The starting design is a 66-residue minibinder against an F-box associated domain-containing protein from Caenorhabditis. Its fourth strand pairs with a target strand through backbone hydrogen bonds, while its other strands cover nearby hydrophobic surface.

Target: MVQNGPRLDLKCVYKFTFHKSNARASDWFYITDNVFDNFRYNGKLGPADHLVINPSNHWVTIGNLMNFDFINISVSGSRISFSDLTSFLRQWRVGGSHRLAYLSLEFELDTIFENFDEDLEIVETTEVRKYRVEAEGDDSDYEIQGGYSIQRMDGVKATINCDLRLFLMVVWHA

Starting design: SIEITKVKSVVFNPVKNRWEIELEAVGPDSDGIRWALDITLIISLDKNGEEVKRKTYIQILHPLPQ

Modelled complex:
Amino acid sequence: MVQNGPRLDLKCVYKFTFHKSNARASDWFYITDNVFDNFRYNGKLGPADHLVINPSNHWVTIGNLMNFDFINISVSGSRISFSDLTSFLRQWRVGGSHRLAYLSLEFELDTIFENFDEDLEIVETTEVRKYRVEAEGDDSDYEIQGGYSIQRMDGVKATINCDLRLFLMVVWHA
Amino acid sequence: SIEITKVKSVVFNPVKNRWEIELEAVGPDSDGIRWALDITLIISLDKNGEEVKRKTYIQILHPLPQ
């Protein structure tokens, strides 16, 4: 394969995958749909670093989220129910989505549900914690104030904030 | 399961030190339907020519005829 400029193997361009191509590089995936309501995808995405599904992406199911292997995930226009989210949290508590550090779900409709299942052992918190999210265009420190605390069986904690049409989860890795 | 059907452009941006690649593709067959995709691939390099960031923009366009 003949390449122009710095090293680039054009044959690799023809064999695209949804997987991270270089373990040392930051790897971002942006998926946008302008499509009909019948798009479906059941496969795995990742491992990679950032997944952004925006603007409106109603095709994302809770099963998809459980199979997305990313550190940072942002989805807009979600139709995922709050009860589906409790299933995701239960799987996370036993070791699922082990690389996840940040999850933002913006719902298509108001889906606020304030009662978490008791087996999740979620507690209310007033703690304010700072976190940093690498975002396209603007790196800023953020704060998450109050909401709920959940702890994984290995001791890793996360903070959950549910407000109007947003589910936010920040995982505090050591 | 994504098939690249056309490489529309491959451009190196020396100011930003990155490759900018535009592709046409067909998405995976899901429930008997395949989808047309536009893909933009941005590969940013460090001073030594090593990849430090990769951004893949996938736009799902429309279903393809069966």

All structures and binding outcomes here come from computation, and none has been measured. Each round modifies the reference, meaning the best design so far. Residues belong to the binder unless identified as the target's.

## Round 1

Arg54 hydrogen-bonds to target Ser21, and Ile58 rests against target Phe18 and Ile31. Is changing Arg54 to Met and Ile58 to Ala worthwhile for tighter binding?

No, predicted binding is weaker. Both keep their strand pairing and Met54 meets target Phe16 and Lys20, but Ala58 loses its side-chain packing. Either substitution could be responsible.

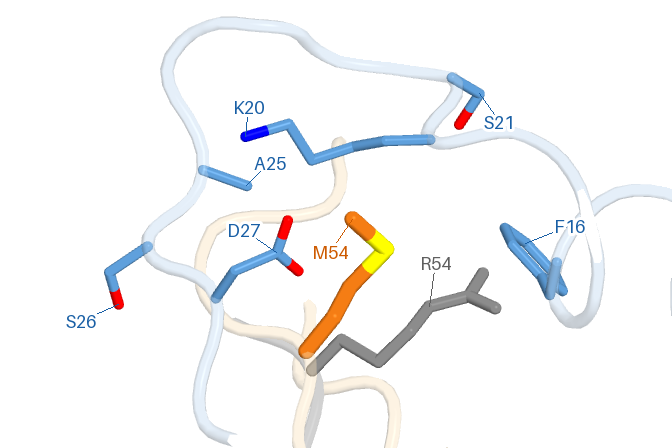
Arg54 to Met, with the old side chain gray, the new one orange, and target residues including Phe16, Lys20 and Ser21 blue. The close-ups each come from a single predicted structure, whose polar contacts are dashed; the description keeps to bonds found in a majority of the models.

## Round 2

Ile4 contacts target Tyr14 and Phe16, Leu23 contacts target Val13, and Leu61 grazes target Val35. With Ile4 to Val, Leu23 to Val and Leu61 to Phe, does the design retain, exceed or fall short of reference binding?

It is predicted to retain it, and the reference stays. Val4 shifts to target Phe18 and Val23 loses contact. Gains elsewhere may compensate.

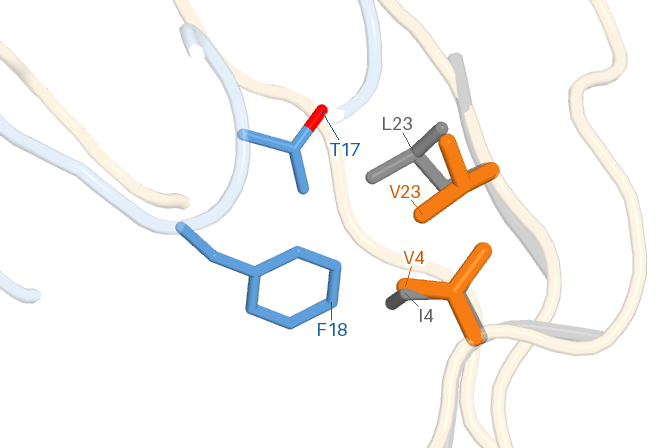
Ile4 to Val and Leu23 to Val near target Thr17 and Phe18, with the old binder overlaid on the new pose.

## Round 3

Thr56 lies against target Phe16 and Phe29, Ile4 against target Tyr14 and Phe16, and Arg54 bonds to target Ser21. Do Ile4 to Val, Arg54 to Gln and Thr56 to Asn gain or lose affinity?

They lose a great deal of predicted affinity. The backbone bonds of positions 54 and 56 slip two residues along the target strand, suggesting a poorer alignment.

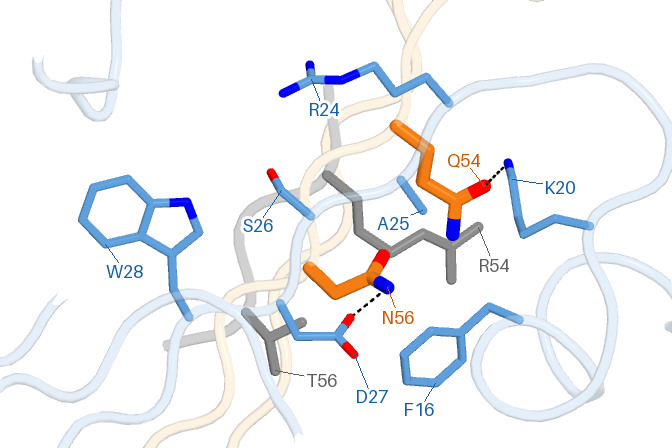
Thr56 to Asn and Arg54 to Gln beside target Arg24, Ser26 and Trp28.

## Round 4

Lys53 and Lys55 flank target Trp28, forming salt bridges with target Glu134 and Glu136 respectively. Where do Lys53 to Arg and Lys55 to Ile leave the design?

Far behind the reference in predicted binding. No reliable placement emerges, so a lost charge pair is only a possible explanation.

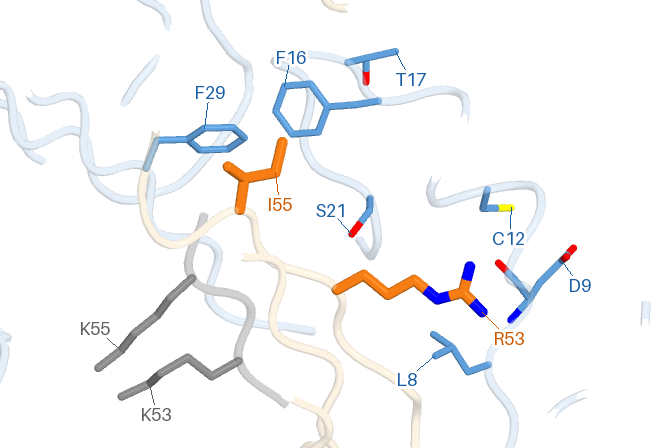
Lys53 to Arg and Lys55 to Ile overlaid on the earlier pose, with target Phe16, Ser21 and Phe29.

## Round 5

Phe12 touches target Pro6, and loop residue Glu50 forms a salt bridge with target Arg24. Does binding rise after Phe12 to Leu and Glu50 to Met?

No, predicted binding stays about flat, and neither is kept. Leu12 loses contact while Met50 finds target Asn22, so the original contacts seem replaceable.

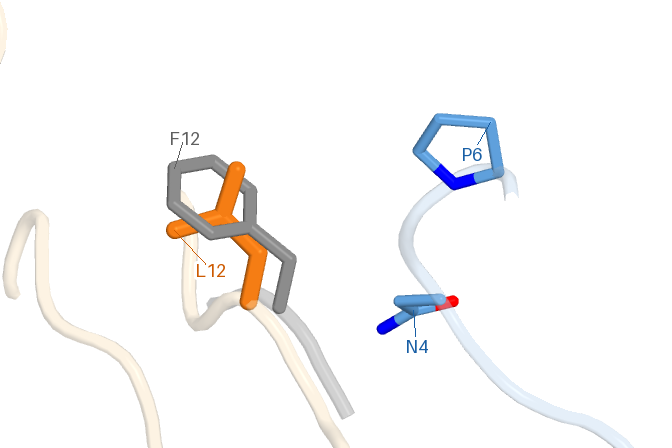
Phe12 to Leu near target Asn4 and Pro6.

## Round 6

Asp31 and Leu61 only brush the target, whereas Ile58 sits against target Phe18 and Ile31. Is a variant with Asp31 to Ser, Ile58 to Ser and Leu61 to Tyr worth synthesizing for tighter binding?

No, it is expected to bind far worse, and its position on the target is uncertain. Placing small, polar Ser58 at a hydrophobic patch is one plausible cause.

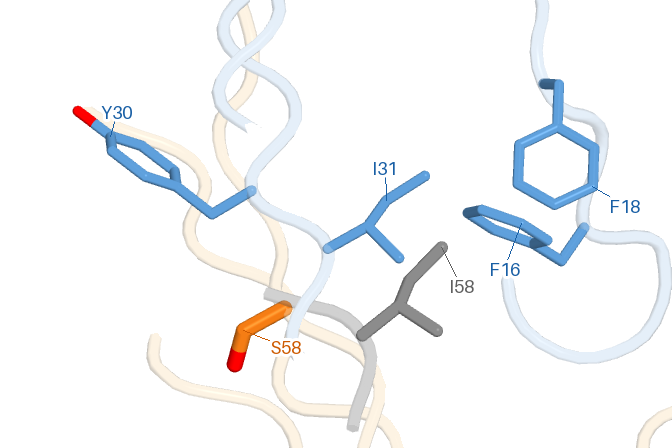
Ile58 to Ser overlaid on the earlier pose, near target Phe18 and Ile31.

## Round 7

Val10 grazes target Leu8 and Leu10, Gln59 grazes target Thr32 and Asn34, and His62 has no lasting contact. With Val10 to Ala, Gln59 to His and His62 to Lys, does binding match, exceed or fall short of the reference?

It exceeds it in the prediction, and this variant becomes the reference. Ala10 makes backbone hydrogen bonds with target Met1 and Gln3 and touches target Val2. His59 hydrogen-bonds to target Asp33, while Lys62 stays free. The smaller alanine may let the target's N-terminus settle alongside the first strand, though its contribution is not isolated.

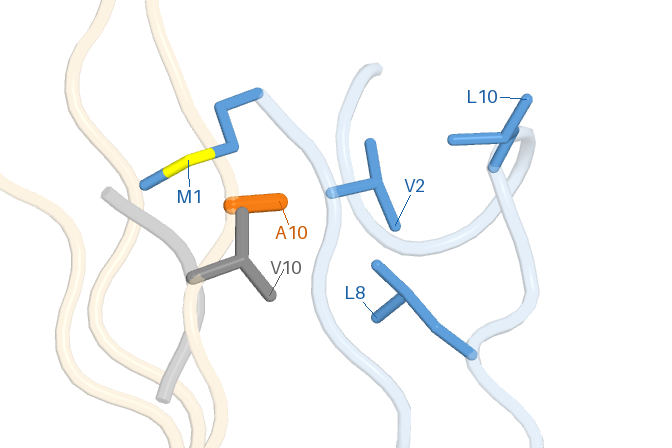
Val10 to Ala among target Met1, Val2, Leu8 and Leu10.

## Round 8

Ser1 has no stable partner, Ser30 hydrogen-bonds to target Arg40 and Asn42, and Lys53 lies along target Trp28. Is affinity gained or lost with Ser1 to Phe, Ser30 to Glu and Lys53 to Leu?

Modelled affinity drops sharply. Phe1 stays free, Glu30 trades its hydrogen bond with target Arg40 for packing, and Leu53 moves to target Phe16. Disturbing both the loop and the paired strand may explain the loss.

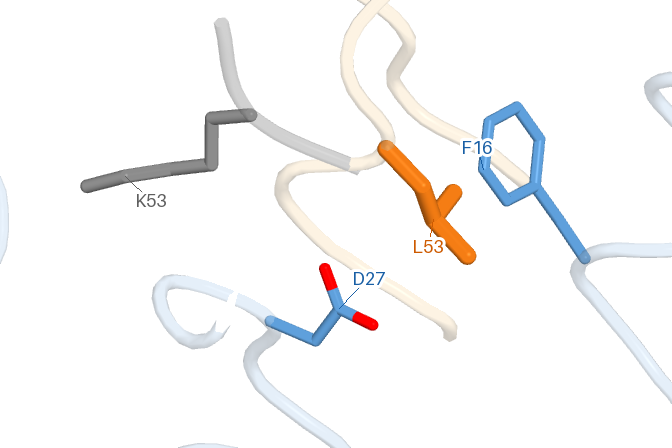
Lys53 to Leu near target Phe16 and Asp27, with the old binder overlaid on the new pose.

## Round 9

Val7 contacts target Tyr14, Ser9 brushes target Met1, and Ile58 now rests on target Phe29. Where does the design stand after Val7 to Trp, Ser9 to Glu and Ile58 to Glu?

Far behind the reference in computed binding, with no dependable bound structure. Burying a charge at position 58 is probably costly, although the other substitutions may contribute.

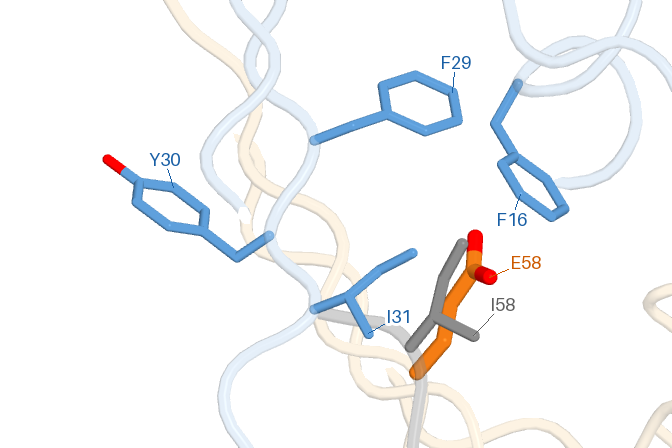
Ile58 to Glu overlaid on the earlier pose, near target Phe29 and Ile31.

## Round 10

Arg54 reaches target Ser21 and Asp27, and Thr56 touches target Phe16 and Phe29. Does binding rise with Arg54 to Leu and Thr56 to Ile?

No, it is predicted to fall. Strand pairing survives, but Leu54 loses arginine's side-chain contacts and Ile56 leaves target Phe16. Extra hydrophobicity apparently cannot replace them.

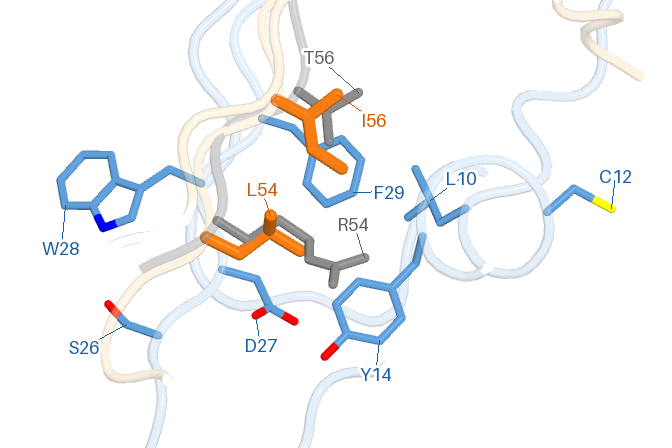
Arg54 to Leu and Thr56 to Ile beside target Asp27, Trp28 and Phe29.

## Round 11

Arg54 pairs with target Ser26 and Trp28 through its backbone, and Tyr57 leans on target Tyr30. Are Arg54 to Gly and Tyr57 to Arg worth making for tighter binding?

No, expected binding is much weaker. Gly54 keeps the backbone bonds and Arg57 still meets target Tyr30. However, glycine offers no side-chain contacts and may loosen the strand, and the lost aromatic ring could also matter.

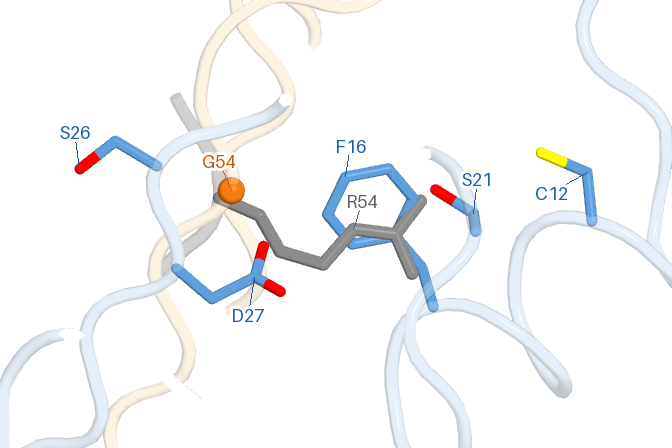
Arg54 to Gly near target Ser21, Ser26 and Asp27.

## Round 12

Leu23 skims target Val13, and Lys53 contacts target Trp28. With Leu23 to Val and Lys53 to Glu, does the design retain, exceed or fall short of reference binding?

It is predicted to fall short. Glu53 still touches target Trp28 but sits near the negative charge of target Glu134. Repulsion is the likelier cause, since Val23 is tolerated in round 2.

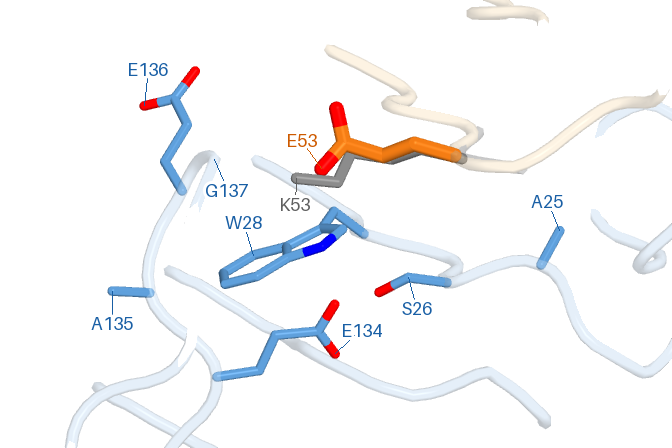
Lys53 to Glu near target Trp28, Glu134 and Glu136.

## Round 13

Ala10 pairs with the target's N-terminus, and His59 bonds to target Asp33. Do Ala10 to Ile and His59 to Gln gain or lose affinity?

They lose predicted affinity. Ile10 contacts target Leu8 and Val13 in place of the N-terminus, and Gln59 gives up target Asp33. This seems to undo the gains of round 7.

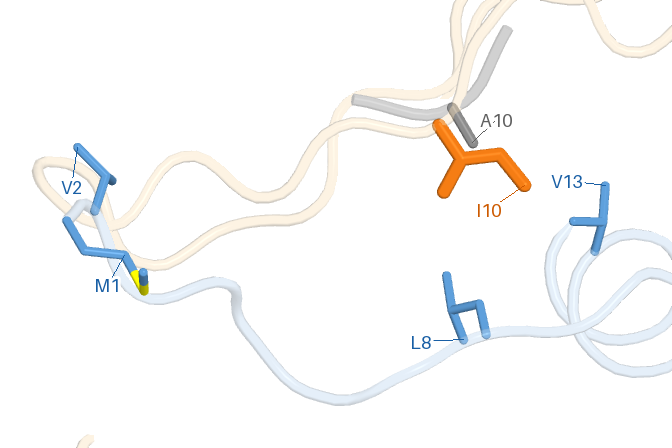
Ala10 to Ile among target Met1, Val2, Leu8 and Val13.

## Round 14

Ile39, on the third strand, touches target Phe16, while Lys55 contacts target Tyr30 and forms a salt bridge with target Glu136. Where do Ile39 to Glu and Lys55 to Phe place the design?

Behind the reference in modelled binding. Glu39 only brushes target Thr17, and Phe55 meets target Trp28 and Glu136 without a salt bridge. Lost packing and lost charge pairing may both count.

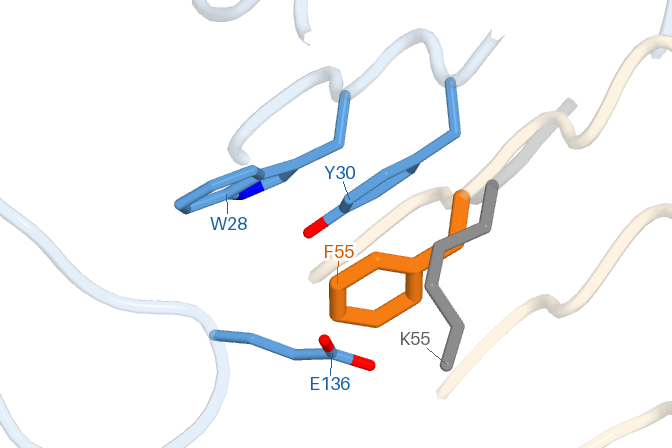
Lys55 to Phe beside target Trp28, Tyr30 and Glu136.

## Round 15

Phe12 covers target Gly5 and Pro6, Ile21 contacts target Leu8 and Val13, and Leu23 skims that valine. Does binding rise after Phe12 to Tyr, Ile21 to Val and Leu23 to Asn?

No, predicted binding falls steeply. The binder shifts, taking Tyr12 to target Arg40 and leaving Val21 and Asn23 without stable partners. Polar groups may suit this hydrophobic face poorly.

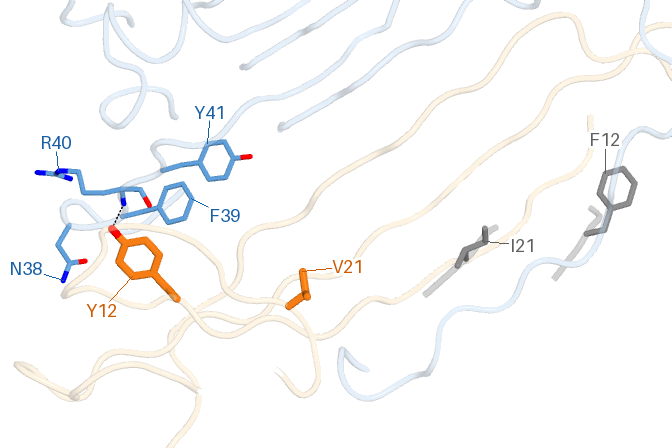
Phe12 to Tyr and Ile21 to Val with target Arg40 and Tyr41, the old binder overlaid on the new pose.

## Round 16

Val7 touches target Tyr14, Ile39 touches target Phe16, and Leu61 grazes target Phe36. Is a variant with Val7 to Phe, Ile39 to Thr and Leu61 to Ala worth synthesizing for tighter binding?

No, it is predicted to bind far worse. Phe7 adds contacts with target Val2 and Leu10, while Thr39 scarcely reaches target Phe16. These changes do not readily explain so large a loss.

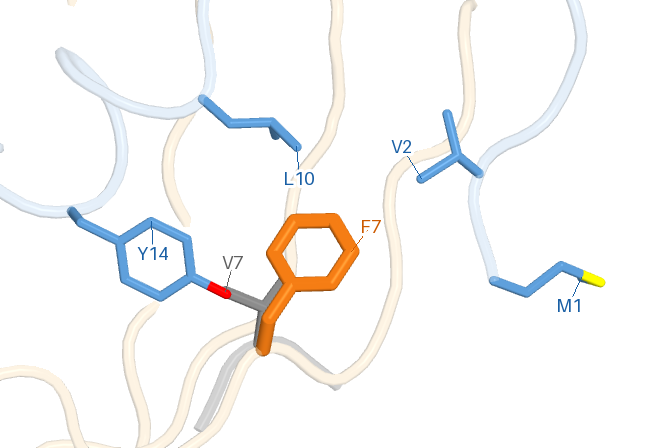
Val7 to Phe near target Val2, Leu10 and Tyr14.

## Round 17

Ala10 and Phe12 hold the target's N-terminal stretch, and Glu51 contacts target Ser21, Asn22 and Ala25. With Ala10 to Ser, Phe12 to Met and Glu51 to Ile, does binding match, exceed or fall short of the reference?

Predicted binding roughly matches it, so the reference stays. The N-terminal backbone bonds disappear, but Ile51 gains hydrophobic contact with target Phe16, which may compensate.

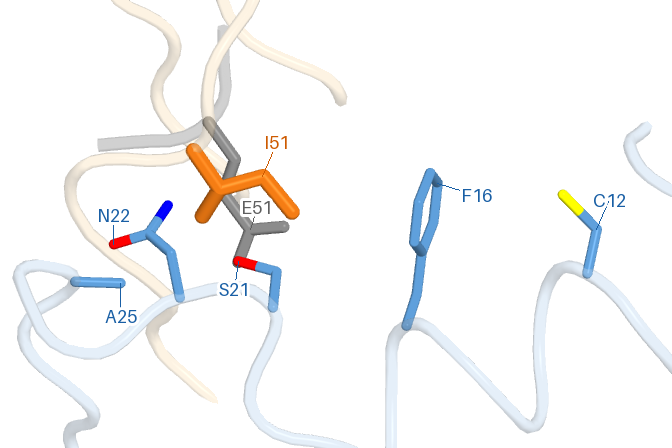
Glu51 to Ile near target Phe16, Ser21 and Asn22.

## Round 18

Ala10 adjoins target Val2, Ile39 meets target Phe16, and Ile60 contacts target Val35 and Phe39. Is affinity gained or lost with Ala10 to Leu, Ile39 to Trp and Ile60 to Val?

Computed affinity is lost. Val60 keeps its partners, but Leu10 exchanges the N-terminal pairing for target Leu8, and Trp39 moves to target Thr17 and Phe18. The larger side chains may fit less well.

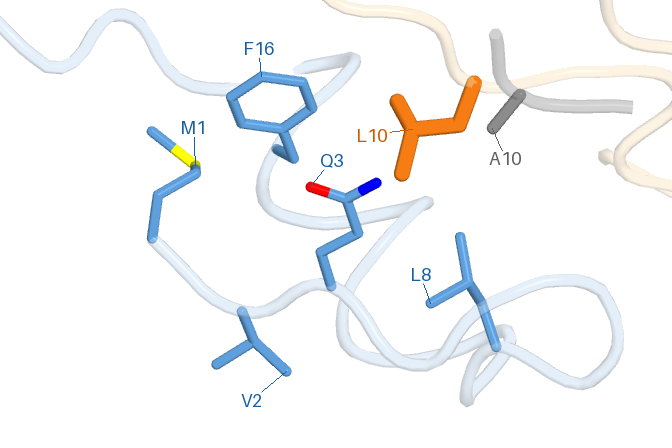
Ala10 to Leu near target Met1, Val2, Gln3 and Leu8.

## Round 19

On the second strand, Ile21 contacts target Leu8 and Val13, and Pro28 rests on target Tyr41. Where does the design stand with Ile21 to Val and Pro28 to Lys?

Ahead in predicted binding, so it becomes the reference. Both new residues touch the target less, but neighboring Asp29 now lies against target Tyr41 and Asn42 and hydrogen-bonds to the latter's backbone. Removing proline may let this segment settle closer, though neither substitution is tested alone.

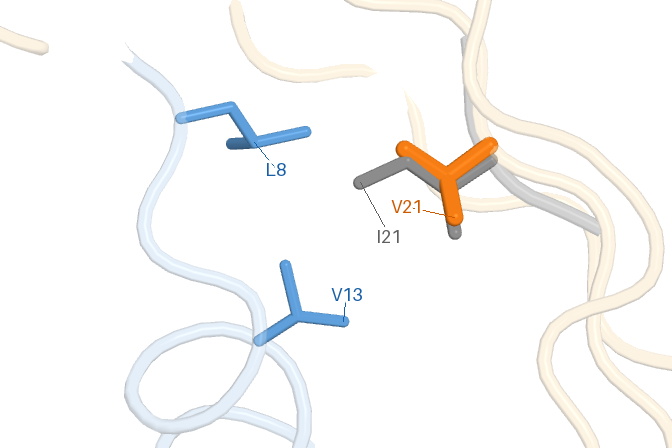
Ile21 to Val beside target Leu8 and Val13.

## What the predictions favor

The best design comes from round 19 and is predicted to bind far better than the start. It carries Val10 to Ala, Ile21 to Val, Pro28 to Lys, Gln59 to His and His62 to Lys.

Final design: SIEITKVKSAVFNPVKNRWEVELEAVGKDSDGIRWALDITLIISLDKNGEEVKRKTYIHILKPLPQ

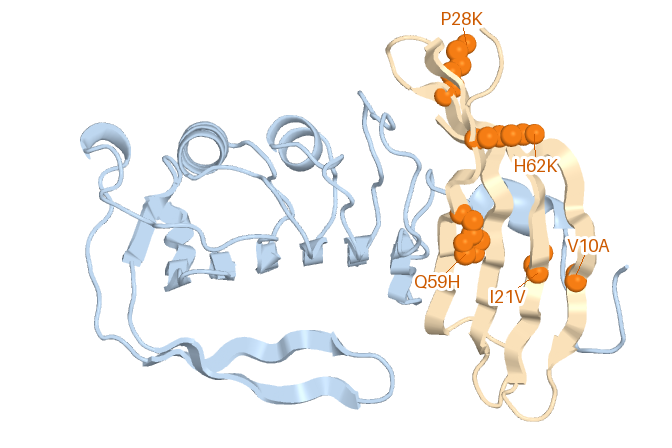
The final complex, with the target pale blue, the binder pale orange and side chains that differ from the start as orange spheres.

The predictions favor a binder strand, here residues 52 to 58, paired with target Ser26 to Tyr30. Along it they prefer lysines at 53 and 55, whose long chains lie on aromatic rings near target Glu134 and Glu136, together with Arg54, Thr56 and a hydrophobic Ile58 against target Phe29 and Ile31. Trp19, Trp35 and Ile60 supply surrounding packing, though the tryptophans are never varied.

Improvements appear at the edges: a small residue at 10 beside the target's N-terminus, histidine at 59 facing target Asp33, and polar residues 29 to 31 reaching target Arg40 to Asn42.

The predictions disfavor negative charge at 53, hydrophobic replacements at 55, small or polar residues at 58, bulk at 10, and replacing Arg54 or Ile39. Because every round combines substitutions, each single-position preference remains an inference.